The starting design is a 66-residue, three-helix minibinder against the bifunctional adenosylcobalamin biosynthesis protein of Paracoccus sphaerophysae.

Target: MAKSILVTGGARSGKSLLAEQLTLQFGQPAIYVATAQAGDAEMAARITDHRSRRGDGWTTVETPLALVQTLRDTDDGSPRLVDCLTLWLSNLMLAGADWGGEAADLAASLPALQGPVVLVTNEVGAGIVPANALARDFRDAAGVVNQRIAAACDEVWLSVAGCPMRIKPQ

Starting design: GAEEVLEVIDEFLEKYGPEDPLAKKELEKLKKELKELVKKGASDKEIYKVALKVIEIVIIFEMLED

In silico complex, binder last:
Amino acid sequence: MAKSILVTGGARSGKSLLAEQLTLQFGQPAIYVATAQAGDAEMAARITDHRSRRGDGWTTVETPLALVQTLRDTDDGSPRLVDCLTLWLSNLMLAGADWGGEAADLAASLPALQGPVVLVTNEVGAGIVPANALARDFRDAAGVVNQRIAAACDEVWLSVAGCPMRIKPQ
Amino acid sequence: GAEEVLEVIDEFLEKYGPEDPLAKKELEKLKKELKELVKKGASDKEIYKVALKVIEIVIIFEMLED
């Protein structure tokens, strides 16, 4: 069965580089599964420019909402890098979707996938999201999603100051 | 409340605005939207949606920098 890996970390932790490295260790071409949505043309251009910096060993699929279906549709043995679960959650919440059910479906689907999957998330409680009352619902939902996906993954990695640490299995 | 969301926007404007003109523009747009919603007496749900948009913007800019 294909390996699933969750990568987490705070702002500027090096988690993106770690996740890319872990994904490419499974082989190429790799598929970058992008969850970021642009709200306007300037944001779209900025996101597109950022993505263009990846090399020839990557193809990109944009999936702001239908993550599980995209993972099924791309399950040809190629490794996938999902960037990121935090934005996926934000997209689901803004759309009024059942984010808890979506997270459960993703967790249940991971063991059945044929190709490897590396998923990036954020340490939301580590200062990326302010702790005020209105942000609390998002922080709590992100914690639920992160715990559920981590429990379903074979490995969990933490990146701190560019230093990777595998925290599951330990 | 709206006051808490405004404080979050101002905090992120201070953090990201000086170094990233697009981040400043996006956060100022959300701040203006929030003030207009307050003047209209918008519901807590509409104000919460602005909070989600602010969080989304910050996460995108963290992704772009990471």
């Amino acid at each position: 069965m294909a390996k699933s890996i969750l990568v987490t970390g705070g702002a500027r932790s090096g988690k993106s580089l770690l996740a890319e490295q872990l994904t490419l260790q499974f082989g190429q071409p790799a598929i970058y599964v992008a969850t970021a949505q642009a709200g306007d043309a300037e944001m779209a251009a900025r996101i597109t420019d950022h993505r263009s910096r990846r090399g020839d060993g990557w193809t990109t699929v944009e999936t702001p909402l239908a993550l599980v279906q995209t993972l099924r549709d791309t399950d040809d043995g190629s490794p996938r890098l999902v960037d990121c679960l935090t934005l996926w959650l934000s997209n689901l919440m803004l759309a009024g979707a059942d984010w808890g059910g979506e997270a459960a479906d993703l967790a249940a689907s991971l063991p059945a996938l044929q190709g490897p999957v590396v998923l990036v998330t954020n340490e939301v409680g580590a200062g990326i999201v302010p702790a005020n009352a209105l942000a609390r619902d998002f922080r709590d939902a992100a914690g639920v999603v992160n715990q559920r996906i981590a429990a379903a993954c074979d490995e969990v990695w933490l990146s701190v100051a560019g230093c990777p640490m595998r925290i599951k299995p330990q | 409340g709206a006051e808490e969301v405004l404080e979050v926007i101002d905090e992120f404007l201070e953090k990201y605005g000086p170094e990233d003109p697009l981040a400043k523009k996006e956060l100022e747009k959300l701040k203006k939207e929030l003030k207009e919603l307050v003047k209209k007496g918008a519901s807590d749900k509409e104000i919460y949606k602005v909070a989600l948009k602010v969080i989304e913007i910050v996460i995108i800019f963290e992704m772009l920098e990471d």

Helix 3 lies along a largely hydrophobic surface, with the terminal D66 held by target residues R12 to S16. Helix 1 meets target P130 and L134, while helix 2 faces target D40, E42 and M43. All structures and outcomes here are computed, and none is confirmed by experiment. Each mutant is built on and compared with the working design, the best so far.

## Mutant 1

What would you expect I59->V/I60->L/M63->L to do to binding? In helix 3, I59 touches target T86, L87 and F138; I60, target M43, I47 and L87; and M63, target A36.

Prediction: Probably weaken it. L60 keeps its partners and L63 shifts to target D83 and C84, but V59 loses target F138, perhaps leaving a gap.

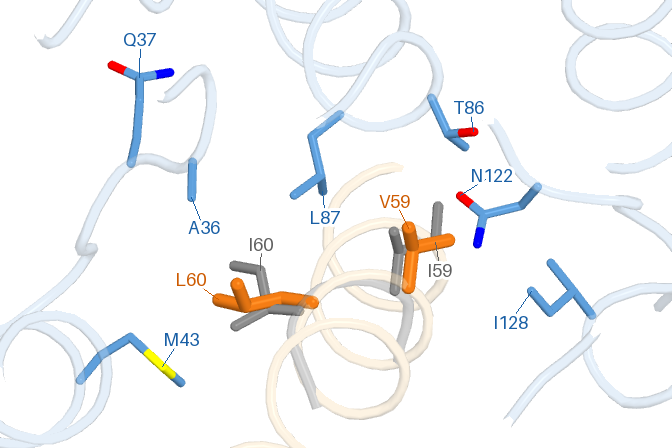
I59->V/I60->L near target M43, T86 and L87, with old side chains gray, new ones orange and target residues blue. Throughout, dashed lines are the polar contacts of just the one model drawn; some don't hold up in repeat predictions, and the text doesn't count them.

## Mutant 2

If we make K25->R/E26->F/I57->V, do we lose affinity? K25 pairs with target E42, E26 lies by target D40 and M43, and I57 grazes that methionine.

Prediction: Yes, affinity falls. R25 adds a salt bridge to target D40 and F26 rests against it, but L22 loses target M43. The ring may disturb helix 2 packing.

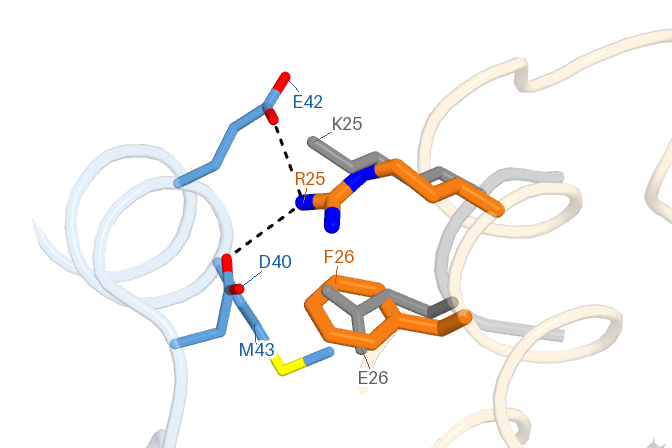
K25->R/E26->F beside target D40, E42 and M43.

## Mutant 3

Is the interaction likely to be reinforced by F12->Y/L52->I/E65->N? F12 touches target P130, L52 meets target M93 and L94, and E65 pairs with target R12.

Prediction: Yes, likely reinforced; this becomes the working design. Y12 hydrogen-bonds to the backbone of target I128, I52 adds target S90, and E62 takes over the salt bridge. Adding a hydroxyl while keeping the ring's packing may help.

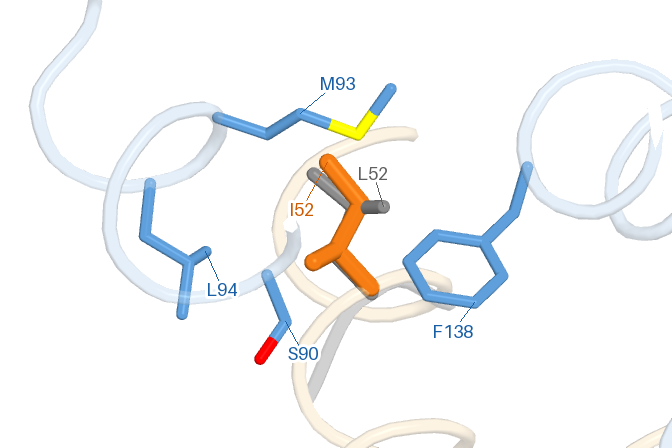
L52->I among target S90, M93 and L94.

## Mutant 4

What's the binding verdict on D20->K/M63->H/L64->R? D20 pairs with target R46, M63 touches target A36 and D83, and L64 rests on target R46, I47 and H50.

Prediction: Unfavorable, with much weaker binding. H63 reaches target A11 and R64 pairs with target D83, while K20 sits near positive target R12. Repulsion and the loss of the old contacts probably outweigh these gains.

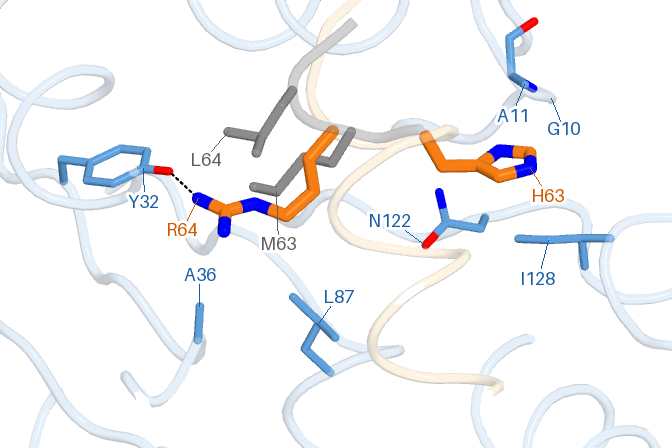
M63->H/L64->R near target A11 and Y32, with the old binder overlaid on the new pose.

## Mutant 5

What consequence does E26->Y/I52->M/E62->H have for binding? E26 neighbors target D40, I52 touches target S90, M93 and L94, and E62 pairs with target R12.

Prediction: Binding becomes weaker. Y26 hydrogen-bonds to target D40 and M52 reaches target F138, but H62 lacks the salt bridge, and K49 and K53 leave target L94. Either loss could matter.

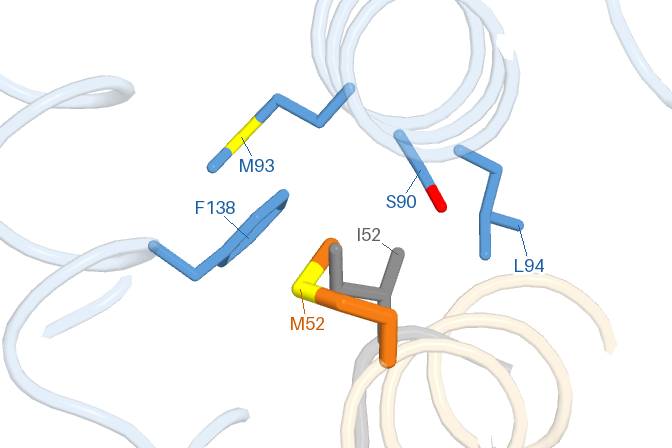
I52->M among target M93, L94 and F138.

## Mutant 6

How would you expect Y48->F/M63->R/N65->Q to affect binding? Y48 touches target L134 and D137, M63 meets target A36 and D83, and N65 brushes target R12.

Prediction: It probably weakens. F48 keeps its partners and Q65 hydrogen-bonds to target R12. R63 pairs with target D83 but approaches target K15, which may repel it.

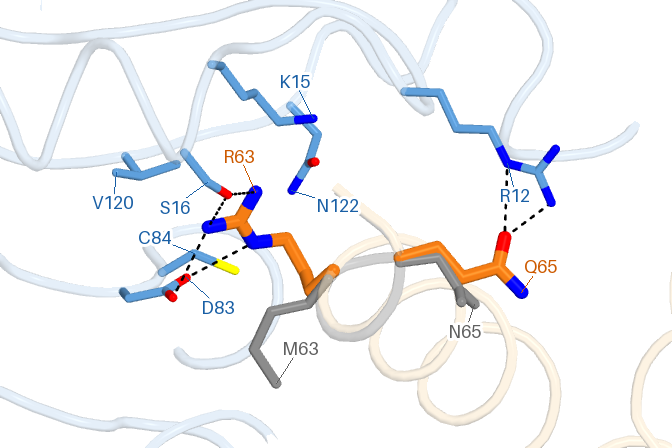
M63->R/N65->Q near target R12, K15 and D83.

## Mutant 7

If we make E4->L/V8->I/I59->L, do we lose affinity? E4 and V8 skim target N132, while I59 touches target T86, L87 and F138.

Prediction: No, affinity is about the same, and the working design stands. L4 and I8 settle against target N132 and L59 adds target I128. L64 loses target I47, possibly offsetting this.

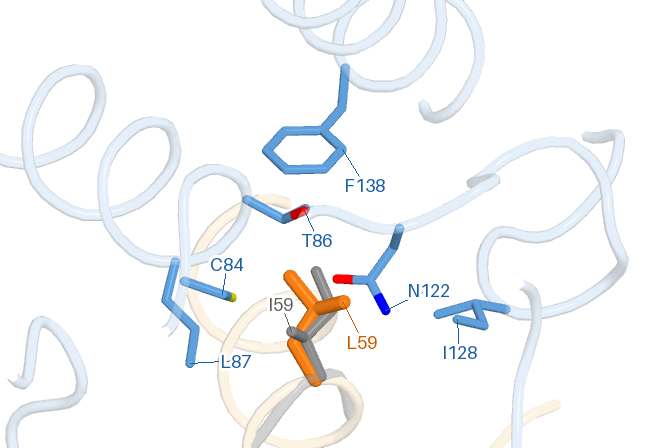
I59->L among target L87, I128 and F138.

## Mutant 8

Is the interaction likely to be reinforced by K53->T/L64->H/D66->S? K53 touches target L94 and L64 target R46, I47 and H50. D66 pairs with target K15 and hydrogen-bonds to the surrounding backbone.

Prediction: No, likely severely undermined. T53 loosens, H64 loses target I47 and H50, and S66 holds only target S16. Serine probably cannot replace a carboxylate cradled by backbone amides.

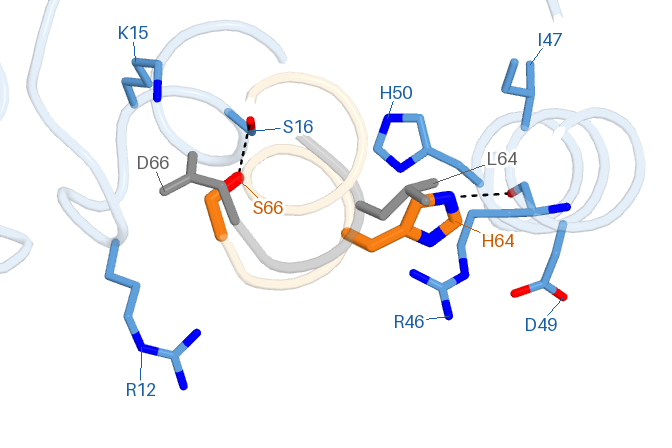
L64->H/D66->S near target K15, S16 and R46.

## Mutant 9

What's the binding verdict on V5->A/I55->Y/F61->A? V5 touches target L134; I55, target V129, A135 and F138; and F61, target M43 and R46.

Prediction: Unfavorable, with weaker binding. Y55 adds a hydrogen bond to the backbone of target A135, but both alanines seem too short to maintain packing.

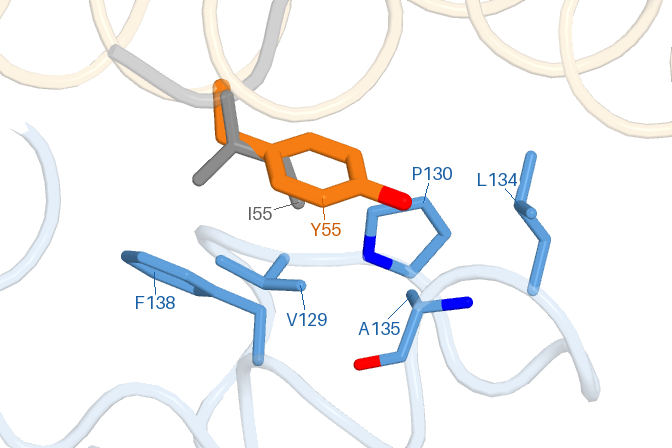
I55->Y among target V129, A135 and F138.

## Mutant 10

What consequence does P21->E/K25->R/E56->K have for binding? P21 has no regular partner, K25 pairs with target E42, and E56 hydrogen-bonds to target S90.

Prediction: Essentially none, so the working design stays. E21 remains free, R25 keeps the salt bridge, and K56 bonds to target Q37 and N91, apparently an even trade.

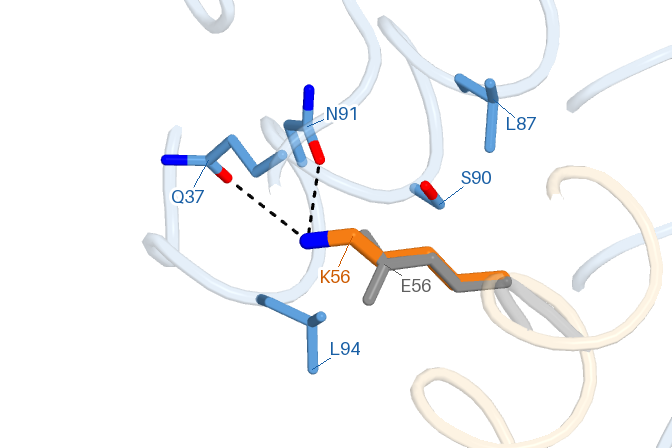
E56->K near target Q37, S90 and N91.

## Mutant 11

What would you expect K49->A/I52->N/E56->R to do to binding? K49 touches target L94; I52, target S90, M93 and L94; and E56, target S90.

Prediction: Probably weaken it greatly. R56 hydrogen-bonds to target Q37 and N91, but A49 loosens and N52 retains only target L94. A polar amide likely suits this greasy patch poorly.

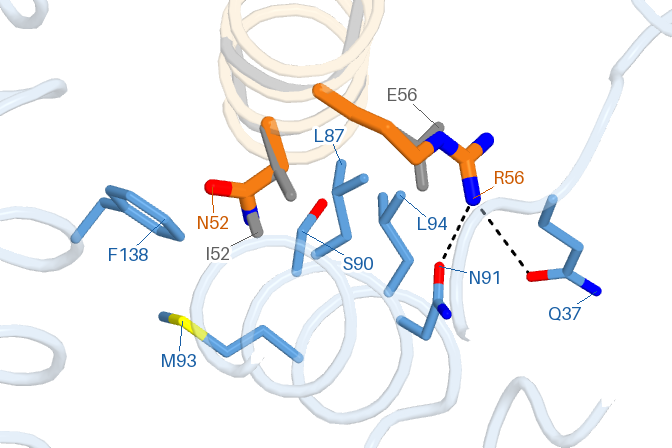
I52->N/E56->R near target N91, M93 and L94.

## Mutant 12

If we make V8->L/A51->G/I59->L, do we lose affinity? V8 grazes target P130, A51 touches target L134, and I59 meets target T86, L87 and F138.

Prediction: No, we gain it, and all three substitutions carry forward. L8 and E11 now lie against target P130, G51 makes little contact, and L59 keeps its partners. Longer reach at position 8 may contribute.

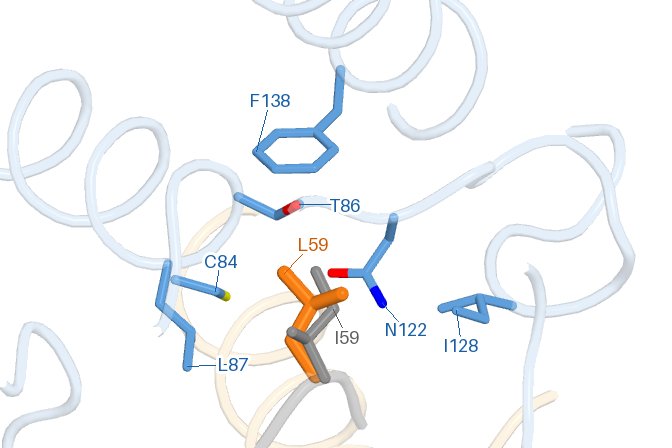
I59->L among target T86, L87 and F138.

## Mutant 13

Is the interaction likely to be reinforced by E4->V/E11->D/E56->K? E4's backbone bonds to target N132, E11 touches target P130, and E56 now only brushes target S90 and its neighbors.

Prediction: No, likely left as is, and nothing is adopted. V4 adds target L134 and K56 bonds to target Q37 and N91, but the shorter D11 loses contact, perhaps cancelling the gains.

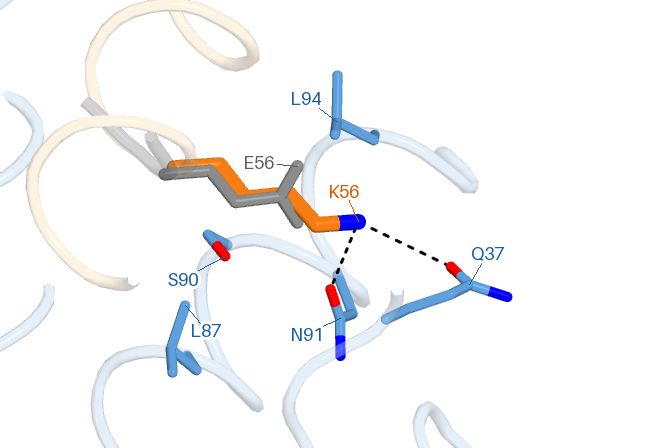
E56->K beside target Q37, S90 and N91.

## Mutant 14

What's the binding verdict on E4->I/E56->K/N65->V? E4's backbone holds target N132, while E56 skims target N91 and N65 target R12.

Prediction: Indifferent, with no real change; the working design stays. I4 keeps the backbone bond, K56 bonds to target N91, and V65 touches target R12. Lysine at 56 again seems merely tolerated.

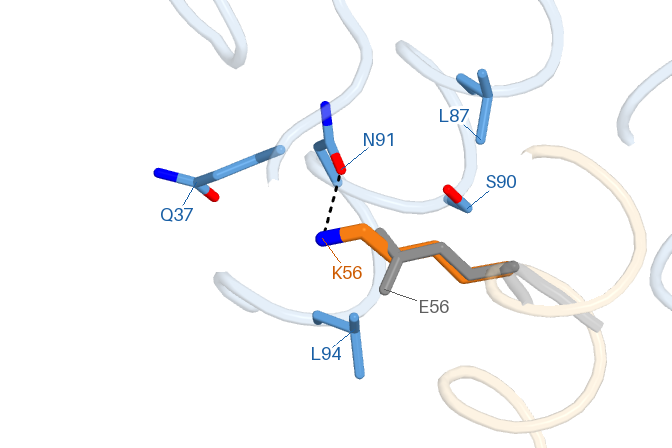
E56->K near target S90 and N91.

## Mutant 15

What consequence does E7->M/E11->L/F61->I have for binding? E7 grazes target N132, E11 touches target P130, and F61 covers target M43 and R46.

Prediction: Binding becomes weaker. L11 keeps its partner, M7 has none, and I61 scarcely reaches the target. Losing the ring, or E19's salt bridge to target R12, may be responsible.

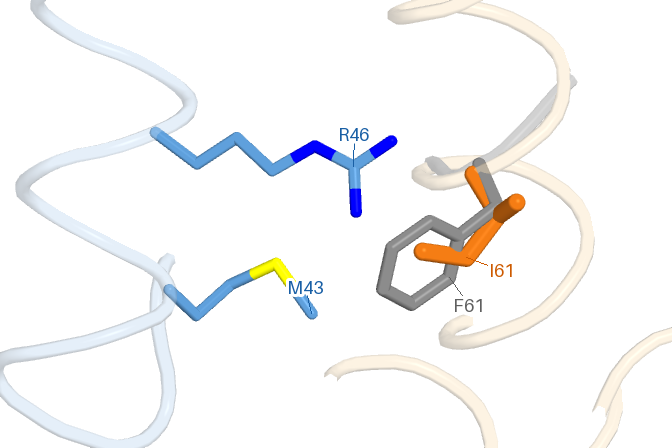
F61->I beside target M43 and R46.

## Mutant 16

How would you expect E4->V/E11->K/E56->N to affect binding? E4's backbone holds target N132, E11 touches target P130, and E56 lies loosely by target S90, N91 and L94.

Prediction: It probably strengthens, giving a new working design. V4 adds target L134, K11 bonds to the backbone of target A131, and N56 bonds to target S90 and N91. The compact amide may fit these polar neighbors well, though its effect is not isolated.

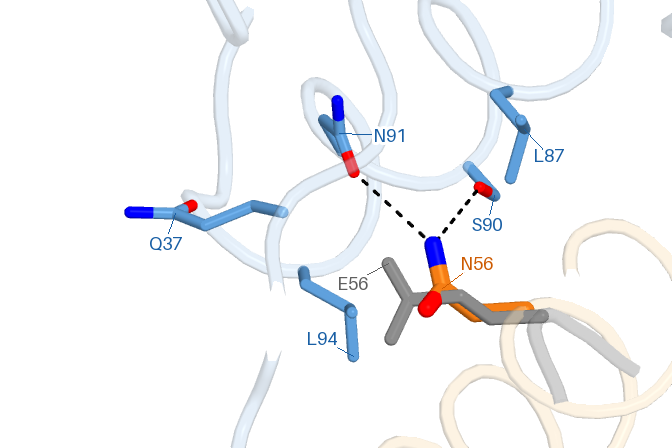
E56->N among target S90, N91 and L94.

## Mutant 17

If we make L8->M/Y48->F/L59->I, do we lose affinity? L8 touches target P130 and N132; Y48, target L134; and L59, target T86, L87, I128 and F138.

Prediction: Yes, affinity falls. F48 keeps its contact and M8 shifts toward target L134, but helix 1 loses hydrogen bonds to target N132, and I59 loses target I128. Leucine's shape may fit better at 8 and 59.

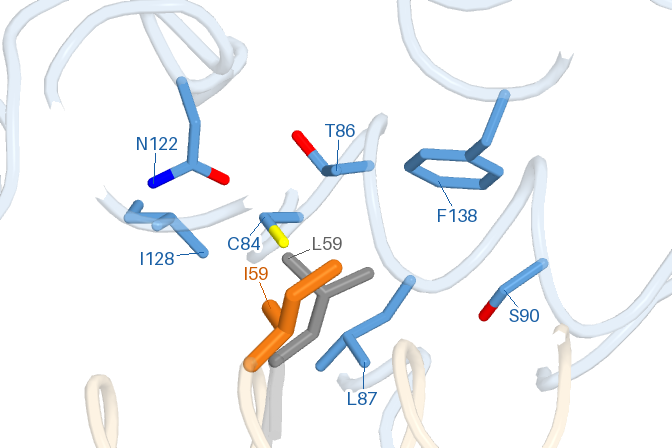
L59->I among target L87, I128 and F138.

## Mutant 18

Is the interaction likely to be reinforced by E26->D/I60->K/D66->Y? E26 touches target M43; I60, target M43, I47 and L87; and D66, target K15 and nearby backbone.

Prediction: No, likely undermined. D26 loses its packing, K60 gives up target I47 and bonds to target Q37, and Y66 turns to target H50. Abandoning the carboxylate's network is a plausible cost.

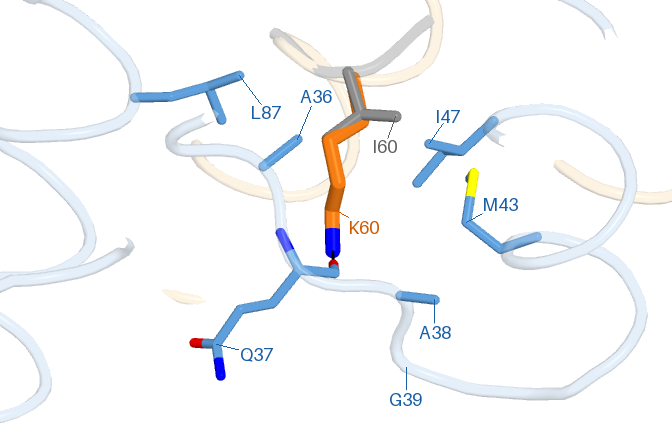
I60->K near target Q37, M43 and I47.

## Mutant 19

What's the binding verdict on L8->V/E19->Q/I60->K? L8 touches target P130 and N132, E19 pairs with target R12, and I60 meets target M43, I47 and L87.

Prediction: Unfavorable, with weaker binding. V8 keeps only target P130 and Q19 disengages. K60 bonds to target Q37 but leaves target I47 and L87, suggesting that charge suits this patch poorly.

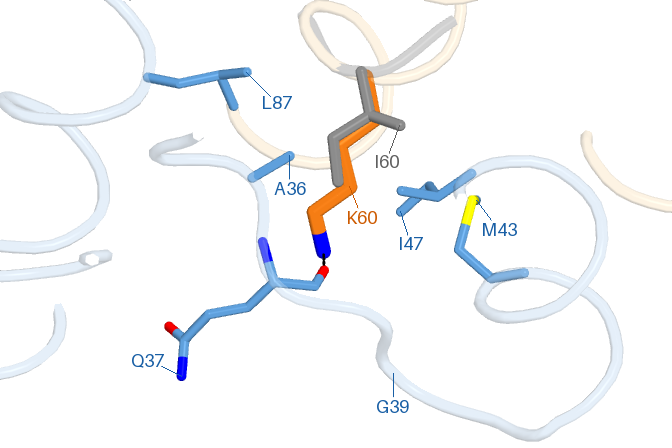
I60->K near target Q37, I47 and L87.

## What this target wants

Mutant 16 is the best design overall, with a confidently modelled interface and much stronger predicted binding than the start.

Final design: GAEVVLELIDKYLEKYGPEDPLAKKELEKLKKELKELVKKGASDKEIYKVGIKVINIVLIFEMLND

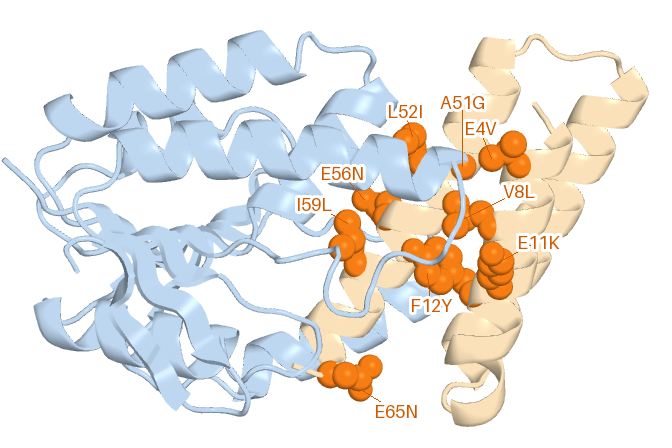
The final complex, with the target pale blue, the binder pale orange and side chains changed from the start as orange spheres.

Substitutions always came in groups, so individual preferences are inferred. The predictions favor a hydrophobic face on helix 3: I52 against target M93 and L94, L59 against target L87 and F138, and I60, F61 and L64 along target M43 to H50. They also favor L8 against target P130.

Around this core, they favor hydrogen-bonding side chains: K11 and Y12 toward the target's loop backbone, and N56 toward target S90 and N91. Acids suit the basic sites, with E19 at target R12, D20 at target R46 and D66 at target K15.

The predictions argue against shrinking binder positions 59 or 61, making 52 or 64 polar, placing positive charge at 20, 60 or 63, and removing the carboxylate at 66, even when the replacement makes new contacts.